The target is an autophagy-related protein from a eukaryote.

Target sequence: MAKSSFKMEHPLERRQAEAARIREKYPDRIPVIVERAEKSDVPEIDKKKYLVPADLTVGQFVYVVRKRIKLSPEKAIFIFVKNMLPPTAAIMSGVYEEYKDEDGFLYMSYSGENTFGMMI

Starting antibody Fv, with heavy (HC) and light (LC) chains each numbered sequentially: VH: EVQLLESGGGLVQPGGSLRLSCAASGFTLGLYEISWVRQAPGKGLEWVSAIGSSGSYTYYADSVKGRFTISRDNSKNTLYLQMNSLRDEDTAVYYCAKYSLFEWHDGFADWGQGTLVTVSS VL: DIQMTQSPSSLSASVGDRVTITCQASQDIGNELNWYQQRPGKAPKLLIFEASNLHTGVPSRFSGSGSGTDFTFTISSLQPEDIATYYCQQTYQIKMTFGQGTKLEIK

Predicted structure:
Amino acid sequence: MAKSSFKMEHPLERRQAEAARIREKYPDRIPVIVERAEKSDVPEIDKKKYLVPADLTVGQFVYVVRKRIKLSPEKAIFIFVKNMLPPTAAIMSGVYEEYKDEDGFLYMSYSGENTFGMMI
Amino acid sequence: EVQLLESGGGLVQPGGSLRLSCAASGFTLGLYEISWVRQAPGKGLEWVSAIGSSGSYTYYADSVKGRFTISRDNSKNTLYLQMNSLRDEDTAVYYCAKYSLFEWHDGFADWGQGTLVTVSS
Amino acid sequence: DIQMTQSPSSLSASVGDRVTITCQASQDIGNELNWYQQRPGKAPKLLIFEASNLHTGVPSRFSGSGSGTDFTFTISSLQPEDIATYYCQQTYQIKMTFGQGTKLEIK
Repeated sequence: MAKSSFKMEHPLERRQAEAARIREKYPDRIPVIVERAEKSDVPEIDKKKYLVPADLTVGQFVYVVRKRIKLSPEKAIFIFVKNMLPPTAAIMSGVYEEYKDEDGFLYMSYSGENTFGMMI
Repeated sequence: EVQLLESGGGLVQPGGSLRLSCAASGFTLGLYEISWVRQAPGKGLEWVSAIGSSGSYTYYADSVKGRFTISRDNSKNTLYLQMNSLRDEDTAVYYCAKYSLFEWHDGFADWGQGTLVTVSS
Repeated sequence: DIQMTQSPSSLSASVGDRVTITCQASQDIGNELNWYQQRPGKAPKLLIFEASNLHTGVPSRFSGSGSGTDFTFTISSLQPEDIATYYCQQTYQIKMTFGQGTKLEIK
């Protein structure tokens, strides 16, 4: 995975403590970090840290990200977890349990291209 | 426009019951954690109860636990507080308040106007 | 339970004055501290979240600082419309608690 700006700015111990505490406090929410994929031409997001309802779909969360970066309706956006494109109908709690980081956050990257991580 | 409107307050004798309602408009109630907060006349704010977005998790202040029950009906976009075994110290204006939790903070960004509950013999 | 103690309980100041209100938590709450304004007869209004972040639409004369157990709320230049009671609130625990309030009056 490309180096996360959030991971660079925050020591592992603090990220682990924050994720563990917030999961205990709000058990029906998912702690998510959203960052722009490297070399994407879509706008950068102004806020990286989200508490997402566990039963929200990936597609519904993509809509939230689109609004945050003010993406034109005609432009595509793709949101990846560990370089894979989750189905839009997938439930965020399922994505979290399968792909959460060792620190307890779910890391997602967005791009204007569906070929994230396929550089030859 | 986000709006919260409480109703169901009134005068009741000690030991009685009331059911408060909080009607939401301008947003989907089922996506948010909602709390009841009360304020006795001339006094400060006291958090009373909260319910998670799914409805599976409910929380109560020790002062009301076992007597009050929070619930939600997302099809009616409405939150409820069932208050039983009421006491004089439950006299207050009751507010419903919405967290801004989606963006990682739990400040109460939206409040209703409140409904007065008076418990008096 | 986490107790929140505000100081002072009330104060009176002139328009243009710098006003400072403090809030002390009975244990370390990190930055999980909010500030509210409540005008007479009105519901509370969120001013500051996470100790120092200004809520959308709140004038820049309001600010907050602190972490751990000691927190400060400041109005840099008091305005007539700032007559209200101000509350701090910890959200470190799900059982949230408020300070007792600070009543601000203008001469």

All structures and binding effects here are computed predictions, not laboratory measurements.

Q: Step 1 combines HC L31R, HC L101E and LC Y92M. HC L31 makes a backbone hydrogen bond to target R29, HC L101 rests against target Y26, R29 and L51, and LC Y92 contacts target R21. Is predicted binding increased, decreased or unchanged?

A: Greatly decreased, so the starting design remains the baseline. No reliable pose emerges. Placing a charge beside nonpolar target L51 may be costly, but no substitution is isolated.

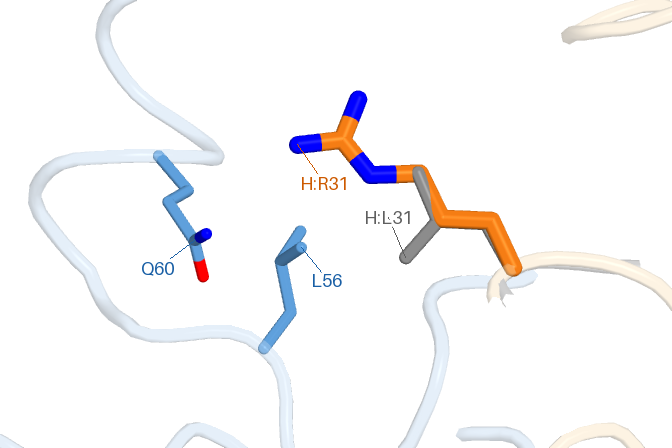
HC L31R near target L56 and Q60, with the old side chain gray, the new one orange and target residues blue. In every panel, a dashed line is a polar contact in that particular model; only those that persist from model to model count as bonds in the text.

Q: Step 2 makes HC D106I, replacing a salt bridge to target K25 and a hydrogen bond to target Y26. Is it correct that this variant is predicted to outperform the baseline?

A: Correct, and it becomes the baseline. The isoleucine only grazes target K47, but HC H105 now hydrogen-bonds to target K25 and Y26, probably making the aspartate dispensable. HC E33 loses both its salt bridge to target R29 and an unfavorable approach to acidic target D28.

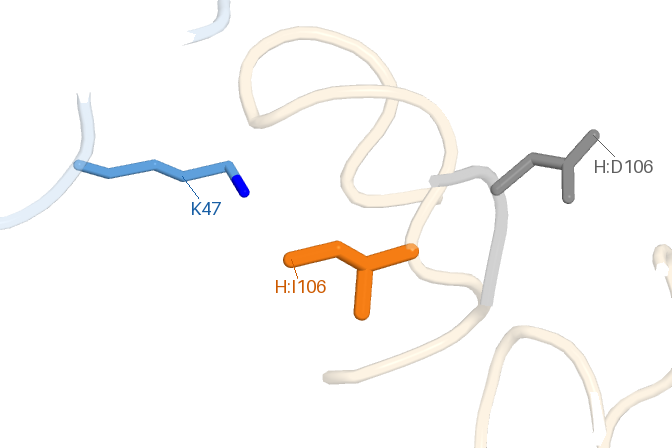
HC D106I with target K47.

Q: Step 3 pairs LC Y92L with LC I94F. The tyrosine lies against target R21 and makes backbone hydrogen bonds to target R21 and K25; the isoleucine touches target K25 and Y26. Does this hurt or help predicted binding?

A: It hurts badly and leaves no dependable pose. Leucine may cover the arginine less well than a flat ring, or phenylalanine may crowd its neighbors.

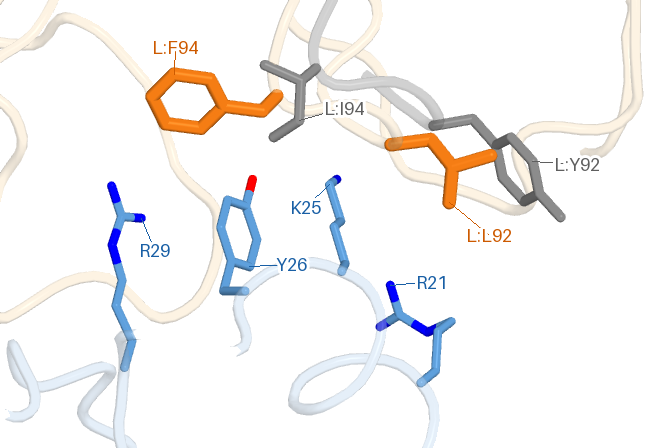
LC Y92L and I94F with target R21, K25, Y26 and R29.

Q: Step 4 makes HC F102V. The phenylalanine sits against target Y50, V52, F61 and V64, and its backbone hydrogen-bonds to that of target L51. How would you classify the predicted effect on binding?

A: Sharply decreased, with the pose left uncertain. In this baseline, the smaller valine may underfill the hydrophobic pocket.

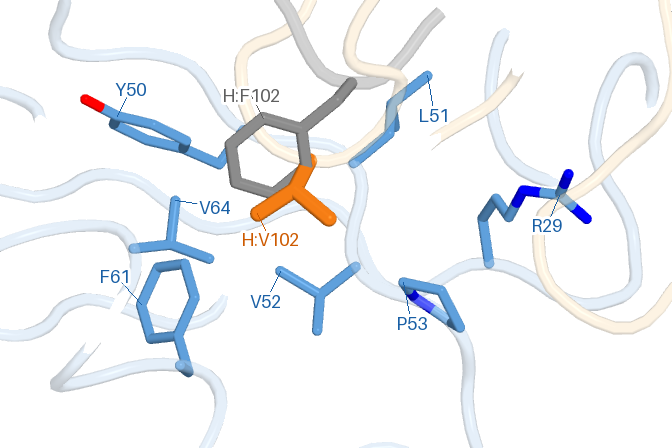
HC F102V with target Y50, L51, V52, F61 and V64.

Q: Step 5 combines HC S53D, HC F102V and LC I94V. HC S53 brushes target R29 and P53, HC F102 occupies the pocket, and LC I94 contacts target K25 and Y26. Is the variant predicted to beat the baseline?

A: No, it falls far short and has no trustworthy pose. HC F102V alone does likewise, so little can be learned about its companions.

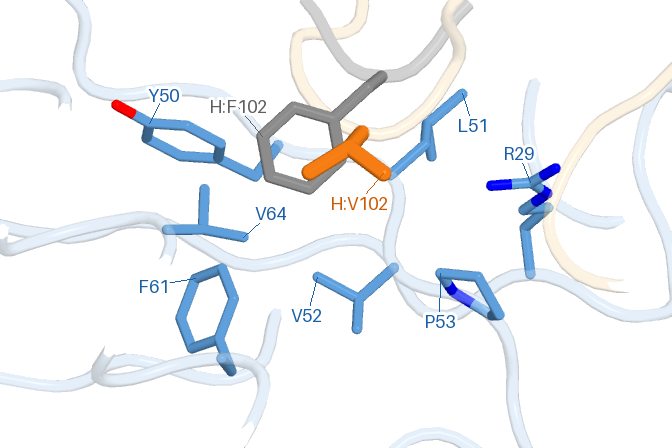
HC F102V with target Y50, V52, P53, F61 and V64.

Q: Step 6 pairs HC L101F with LC Y92F. The leucine touches target Y26, R29 and L51, and the tyrosine lies along target R21. Say whether this hurts or helps modelled binding.

A: It hurts greatly, and the binder cannot be placed with confidence. Extra bulk at HC 101 or the missing hydroxyl at LC 92 could be responsible.

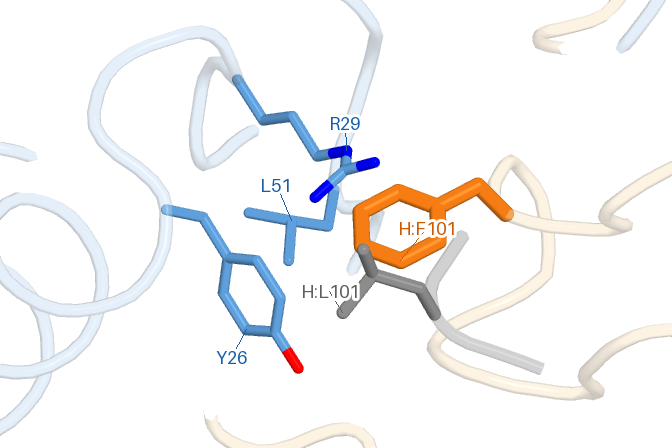
HC L101F with target Y26, R29 and L51.

Q: Step 7 combines HC E33M, HC L101Y and LC Y92R. HC E33 only skims target Y26 and R29, HC L101 contacts target Y26, R29 and L51, and LC Y92 covers target R21. Is predicted binding increased, decreased or unchanged?

A: Decreased. The methionine makes little contact, the new tyrosine trades target Y26 and L51 for P53, and the arginine sits close to target R21. Repulsion between those positive charges plausibly contributes.

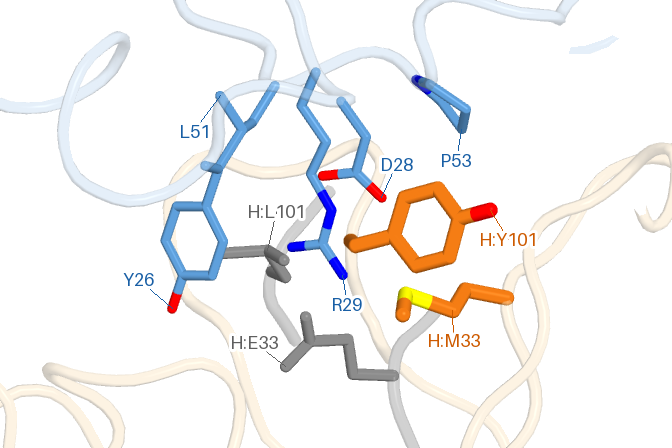
HC L101Y and E33M with target Y26, D28, R29, L51 and P53.

Q: Step 8 pairs HC F102V, in the pocket by target F61 and V64, with HC W104Y. The tryptophan hydrogen-bonds to target E18 and nestles among target I22, P31, K49, Y50, L51 and F105. Should this outperform the baseline in predicted binding?

A: No, it underperforms severely, without a credible pose. Tyrosine may fill the tryptophan's pocket poorly, though HC F102V could account for the loss by itself.

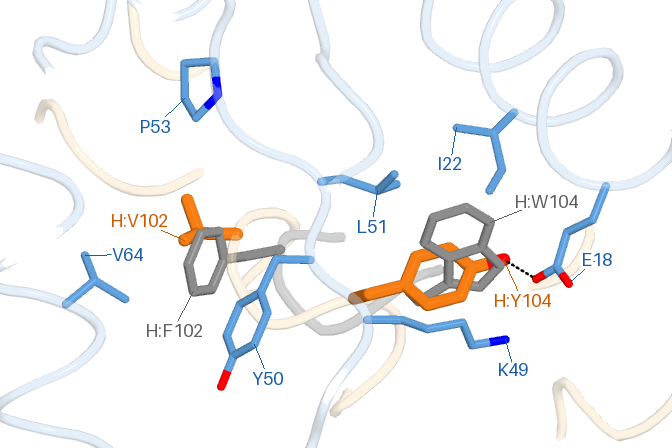
HC W104Y and F102V with target E18, I22, K49, Y50, L51 and V64.

Q: Step 9 makes HC L31P, Y32F and Y57K. HC L31 touches target P53 and L56 and bonds through its backbone to target R29, which HC Y32 grazes. HC Y57 hydrogen-bonds to target D28. Do the substitutions hurt or help predicted binding?

A: They hurt greatly. The pose shifts, putting the proline against target Q60, Y63 and V64, with the phenylalanine nearby. The lysine forms a salt bridge to target D28, but HC L101 leaves target R29 and L51. Rigid proline may be reshaping its loop.

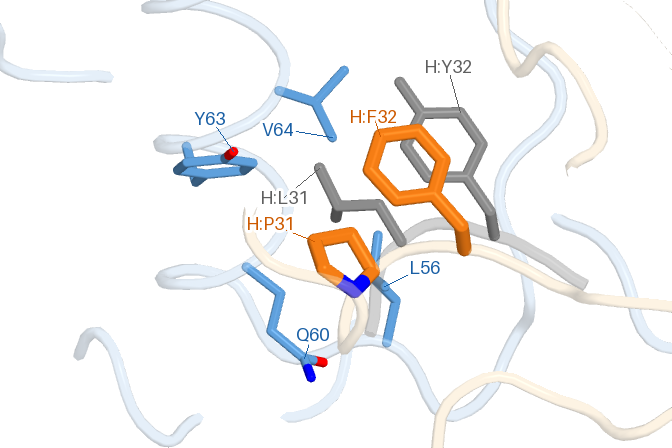
HC L31P and Y32F with target L56, Q60, Y63 and V64.

Q: Step 10 makes HC F102I, replacing the ring that contacts target Y50, V52, F61 and V64. Classify the predicted effect on binding.

A: Strongly decreased. Isoleucine keeps the backbone bond to target L51 and touches target P53 and V64, but loses target Y50, V52 and F61. HC W104 also loses its bond to target E18, suggesting a less well seated loop.

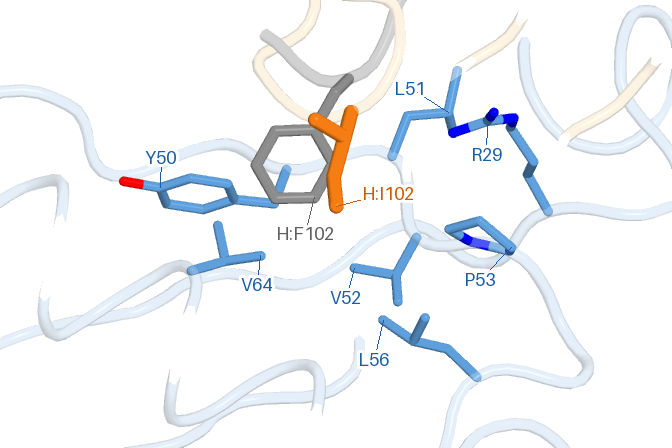
HC F102I with target Y50, L51, V52, P53 and V64.

Q: Step 11 makes LC I94W, where isoleucine rests on target K25 and Y26. Is it correct to expect better binding than the baseline's?

A: Incorrect; the prediction is far worse. Tryptophan keeps those contacts and adds a hydrogen bond to the target K25 backbone, while HC contacts show both gains and losses. The contacts do not explain so large a drop.

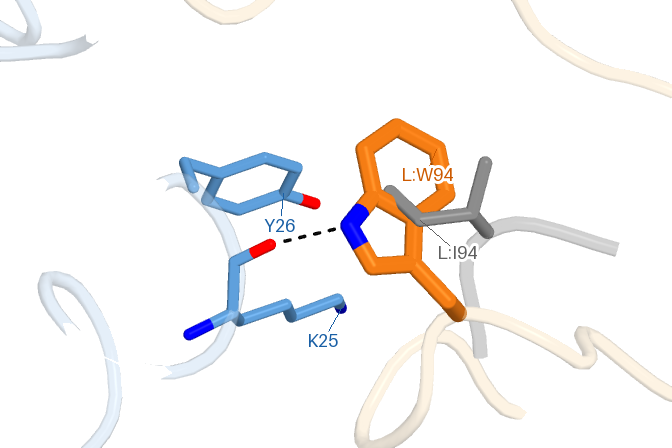
LC I94W with target K25 and Y26.

Q: Step 12 pairs HC S56R with HC I106P. The serine has no lasting target contact, and the isoleucine just reaches target K47. Does this hurt or help computed binding?

A: It helps greatly, and both substitutions enter the baseline. The pose shifts: proline settles against target Y26, HC E33 regains its salt bridge to target R29, and HC L101 leaves both those target residues. The arginine makes no steady contact. Proline may usefully stiffen the loop, but its share is not isolated.

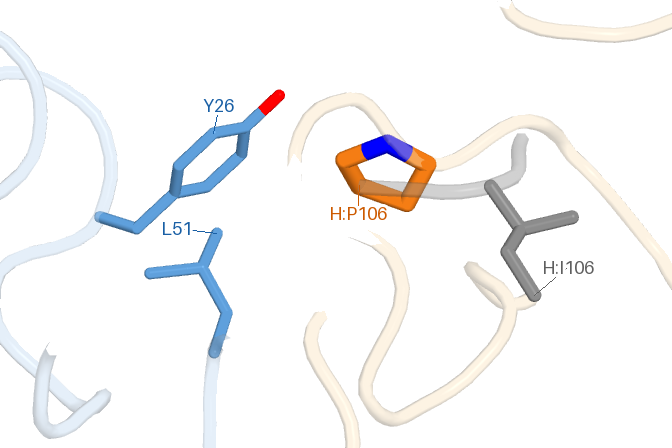
HC I106P with target Y26 and L51.

Q: Step 13 makes HC T28S, E33D and F102V. HC T28 has no steady contact, HC E33 pairs with target R29, and HC F102 now touches target V52, P53, L56, F61 and V64. Is predicted binding increased, decreased or unchanged?

A: Greatly decreased. The serine stays clear of the target and aspartate keeps the salt bridge, but valine retains only the backbone bond to target L51. Lost hydrophobic contact is a likely cause, and HC S53 and S54 also lose backbone bonds to target D28.

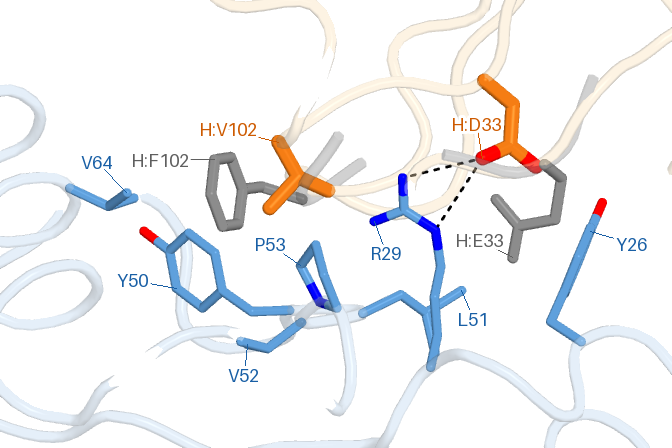
HC F102V and E33D with target R29, L51, V52, P53 and V64.

Q: Step 14 makes HC F102E, replacing the ring among target V52, P53, L56, F61 and V64. Is this predicted to outperform the baseline?

A: No, it does far worse. Glutamate gives up the pocket and the backbone bond to target L51, pairing with target R68 in place of HC E103. A charge seems ill suited to this nonpolar site.

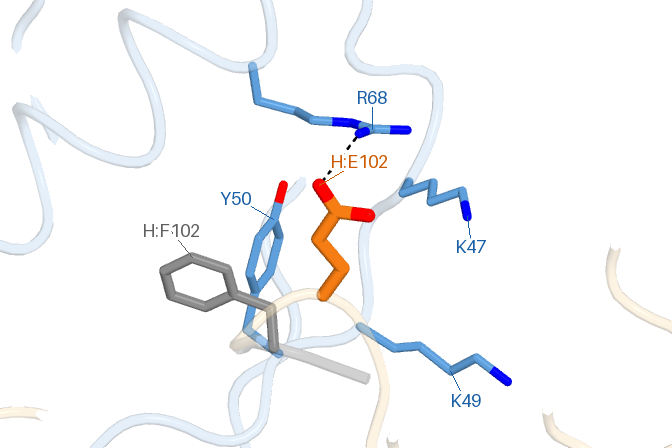
HC F102E with target K47, K49, Y50 and R68.

Q: Step 15 makes LC N53I, where asparagine lightly touches target K47. Say whether it hurts or helps predicted binding.

A: Neither, and the baseline stands. Isoleucine makes no steady contact, and there was probably little to lose.

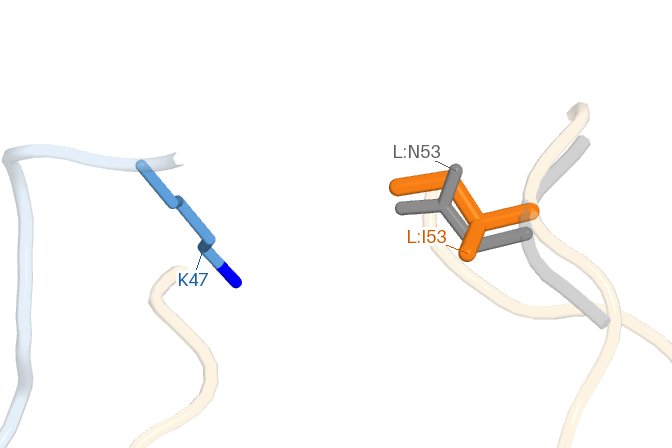
LC N53I with target K47.

Q: Step 16 combines HC F102V, LC N53D and LC Q93E. HC F102 fills the pocket by target F61 and V64, LC N53 grazes target K47, and LC Q93 has no steady contact. Classify the predicted effect on binding.

A: Increased, and all three substitutions join the baseline. Valine now touches target Y50, F61 and V64 and keeps the backbone bond to target L51. The aspartate forms a salt bridge with target K47, which HC E103 releases, and the new glutamate brushes target K25. These acids may complement the lysines and help seat the valine, though none is tested alone.

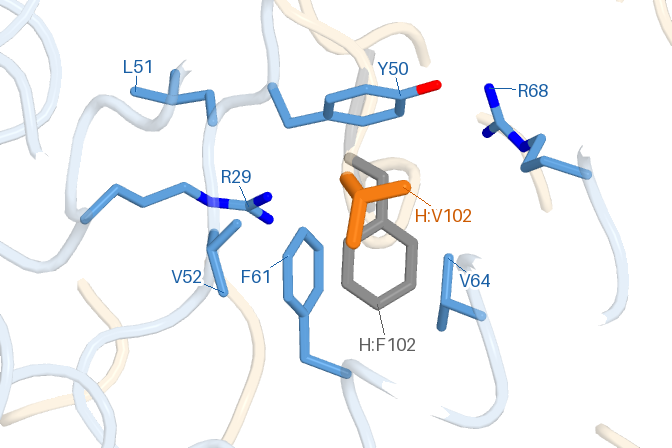
HC F102V with target Y50, L51, F61 and V64.

Q: Step 17 pairs HC G52S with LC L33F. The glycine barely reaches target D28, and the leucine has no steady contact. Is it correct that the variant is predicted to outperform the baseline?

A: Incorrect; it is about on par and is not kept. The serine hydrogen-bonds to target D28, and the phenylalanine stays off the target. HC Y57 loses contact with target D28, and HC P106 with target L51, perhaps cancelling the gain.

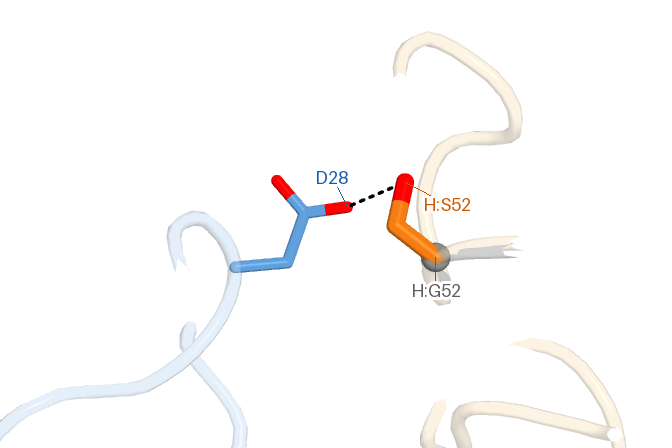
HC G52S with target D28.

The best design comes from step 16 and is predicted to bind far better than the start. It carries HC S56R, F102V and D106P (by way of isoleucine), plus LC N53D and Q93E.

Final sequence: VH: EVQLLESGGGLVQPGGSLRLSCAASGFTLGLYEISWVRQAPGKGLEWVSAIGSSGRYTYYADSVKGRFTISRDNSKNTLYLQMNSLRDEDTAVYYCAKYSLVEWHPGFADWGQGTLVTVSS VL: DIQMTQSPSSLSASVGDRVTITCQASQDIGNELNWYQQRPGKAPKLLIFEASDLHTGVPSRFSGSGSGTDFTFTISSLQPEDIATYYCQQTYEIKMTFGQGTKLEIK

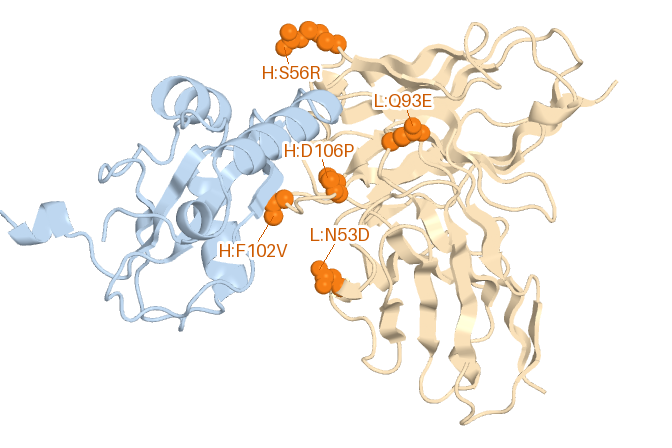
The final complex, with the target pale blue, the binder pale orange and side chains that differ from the start as orange spheres.

For this target, the predictions favor an HC loop that fills two hydrophobic pockets. Tryptophan at HC 104 sits among target I22, P31, L51 and F105 and bonds to target E18. HC 102 needs a nonpolar side chain near target F61 and V64, with its backbone bonded to target L51. Phenylalanine is the safer choice, since valine appears in an improvement only alongside LC D53 and E93. HC 106 does well uncharged, with proline against target Y26 and L51.

Around this core, the predictions favor acids facing basic residues: HC E33 to target R29, HC E103 to target R68, LC E32 to target R21 and K25, and LC E50 and D53 to target K47. HC S53, S54 and Y57 hold target D28. They argue against charge at HC 102 and tryptophan at LC 94. Every variant replacing HC L31, HC L101 or LC Y92 also fares worse, though always with other substitutions present.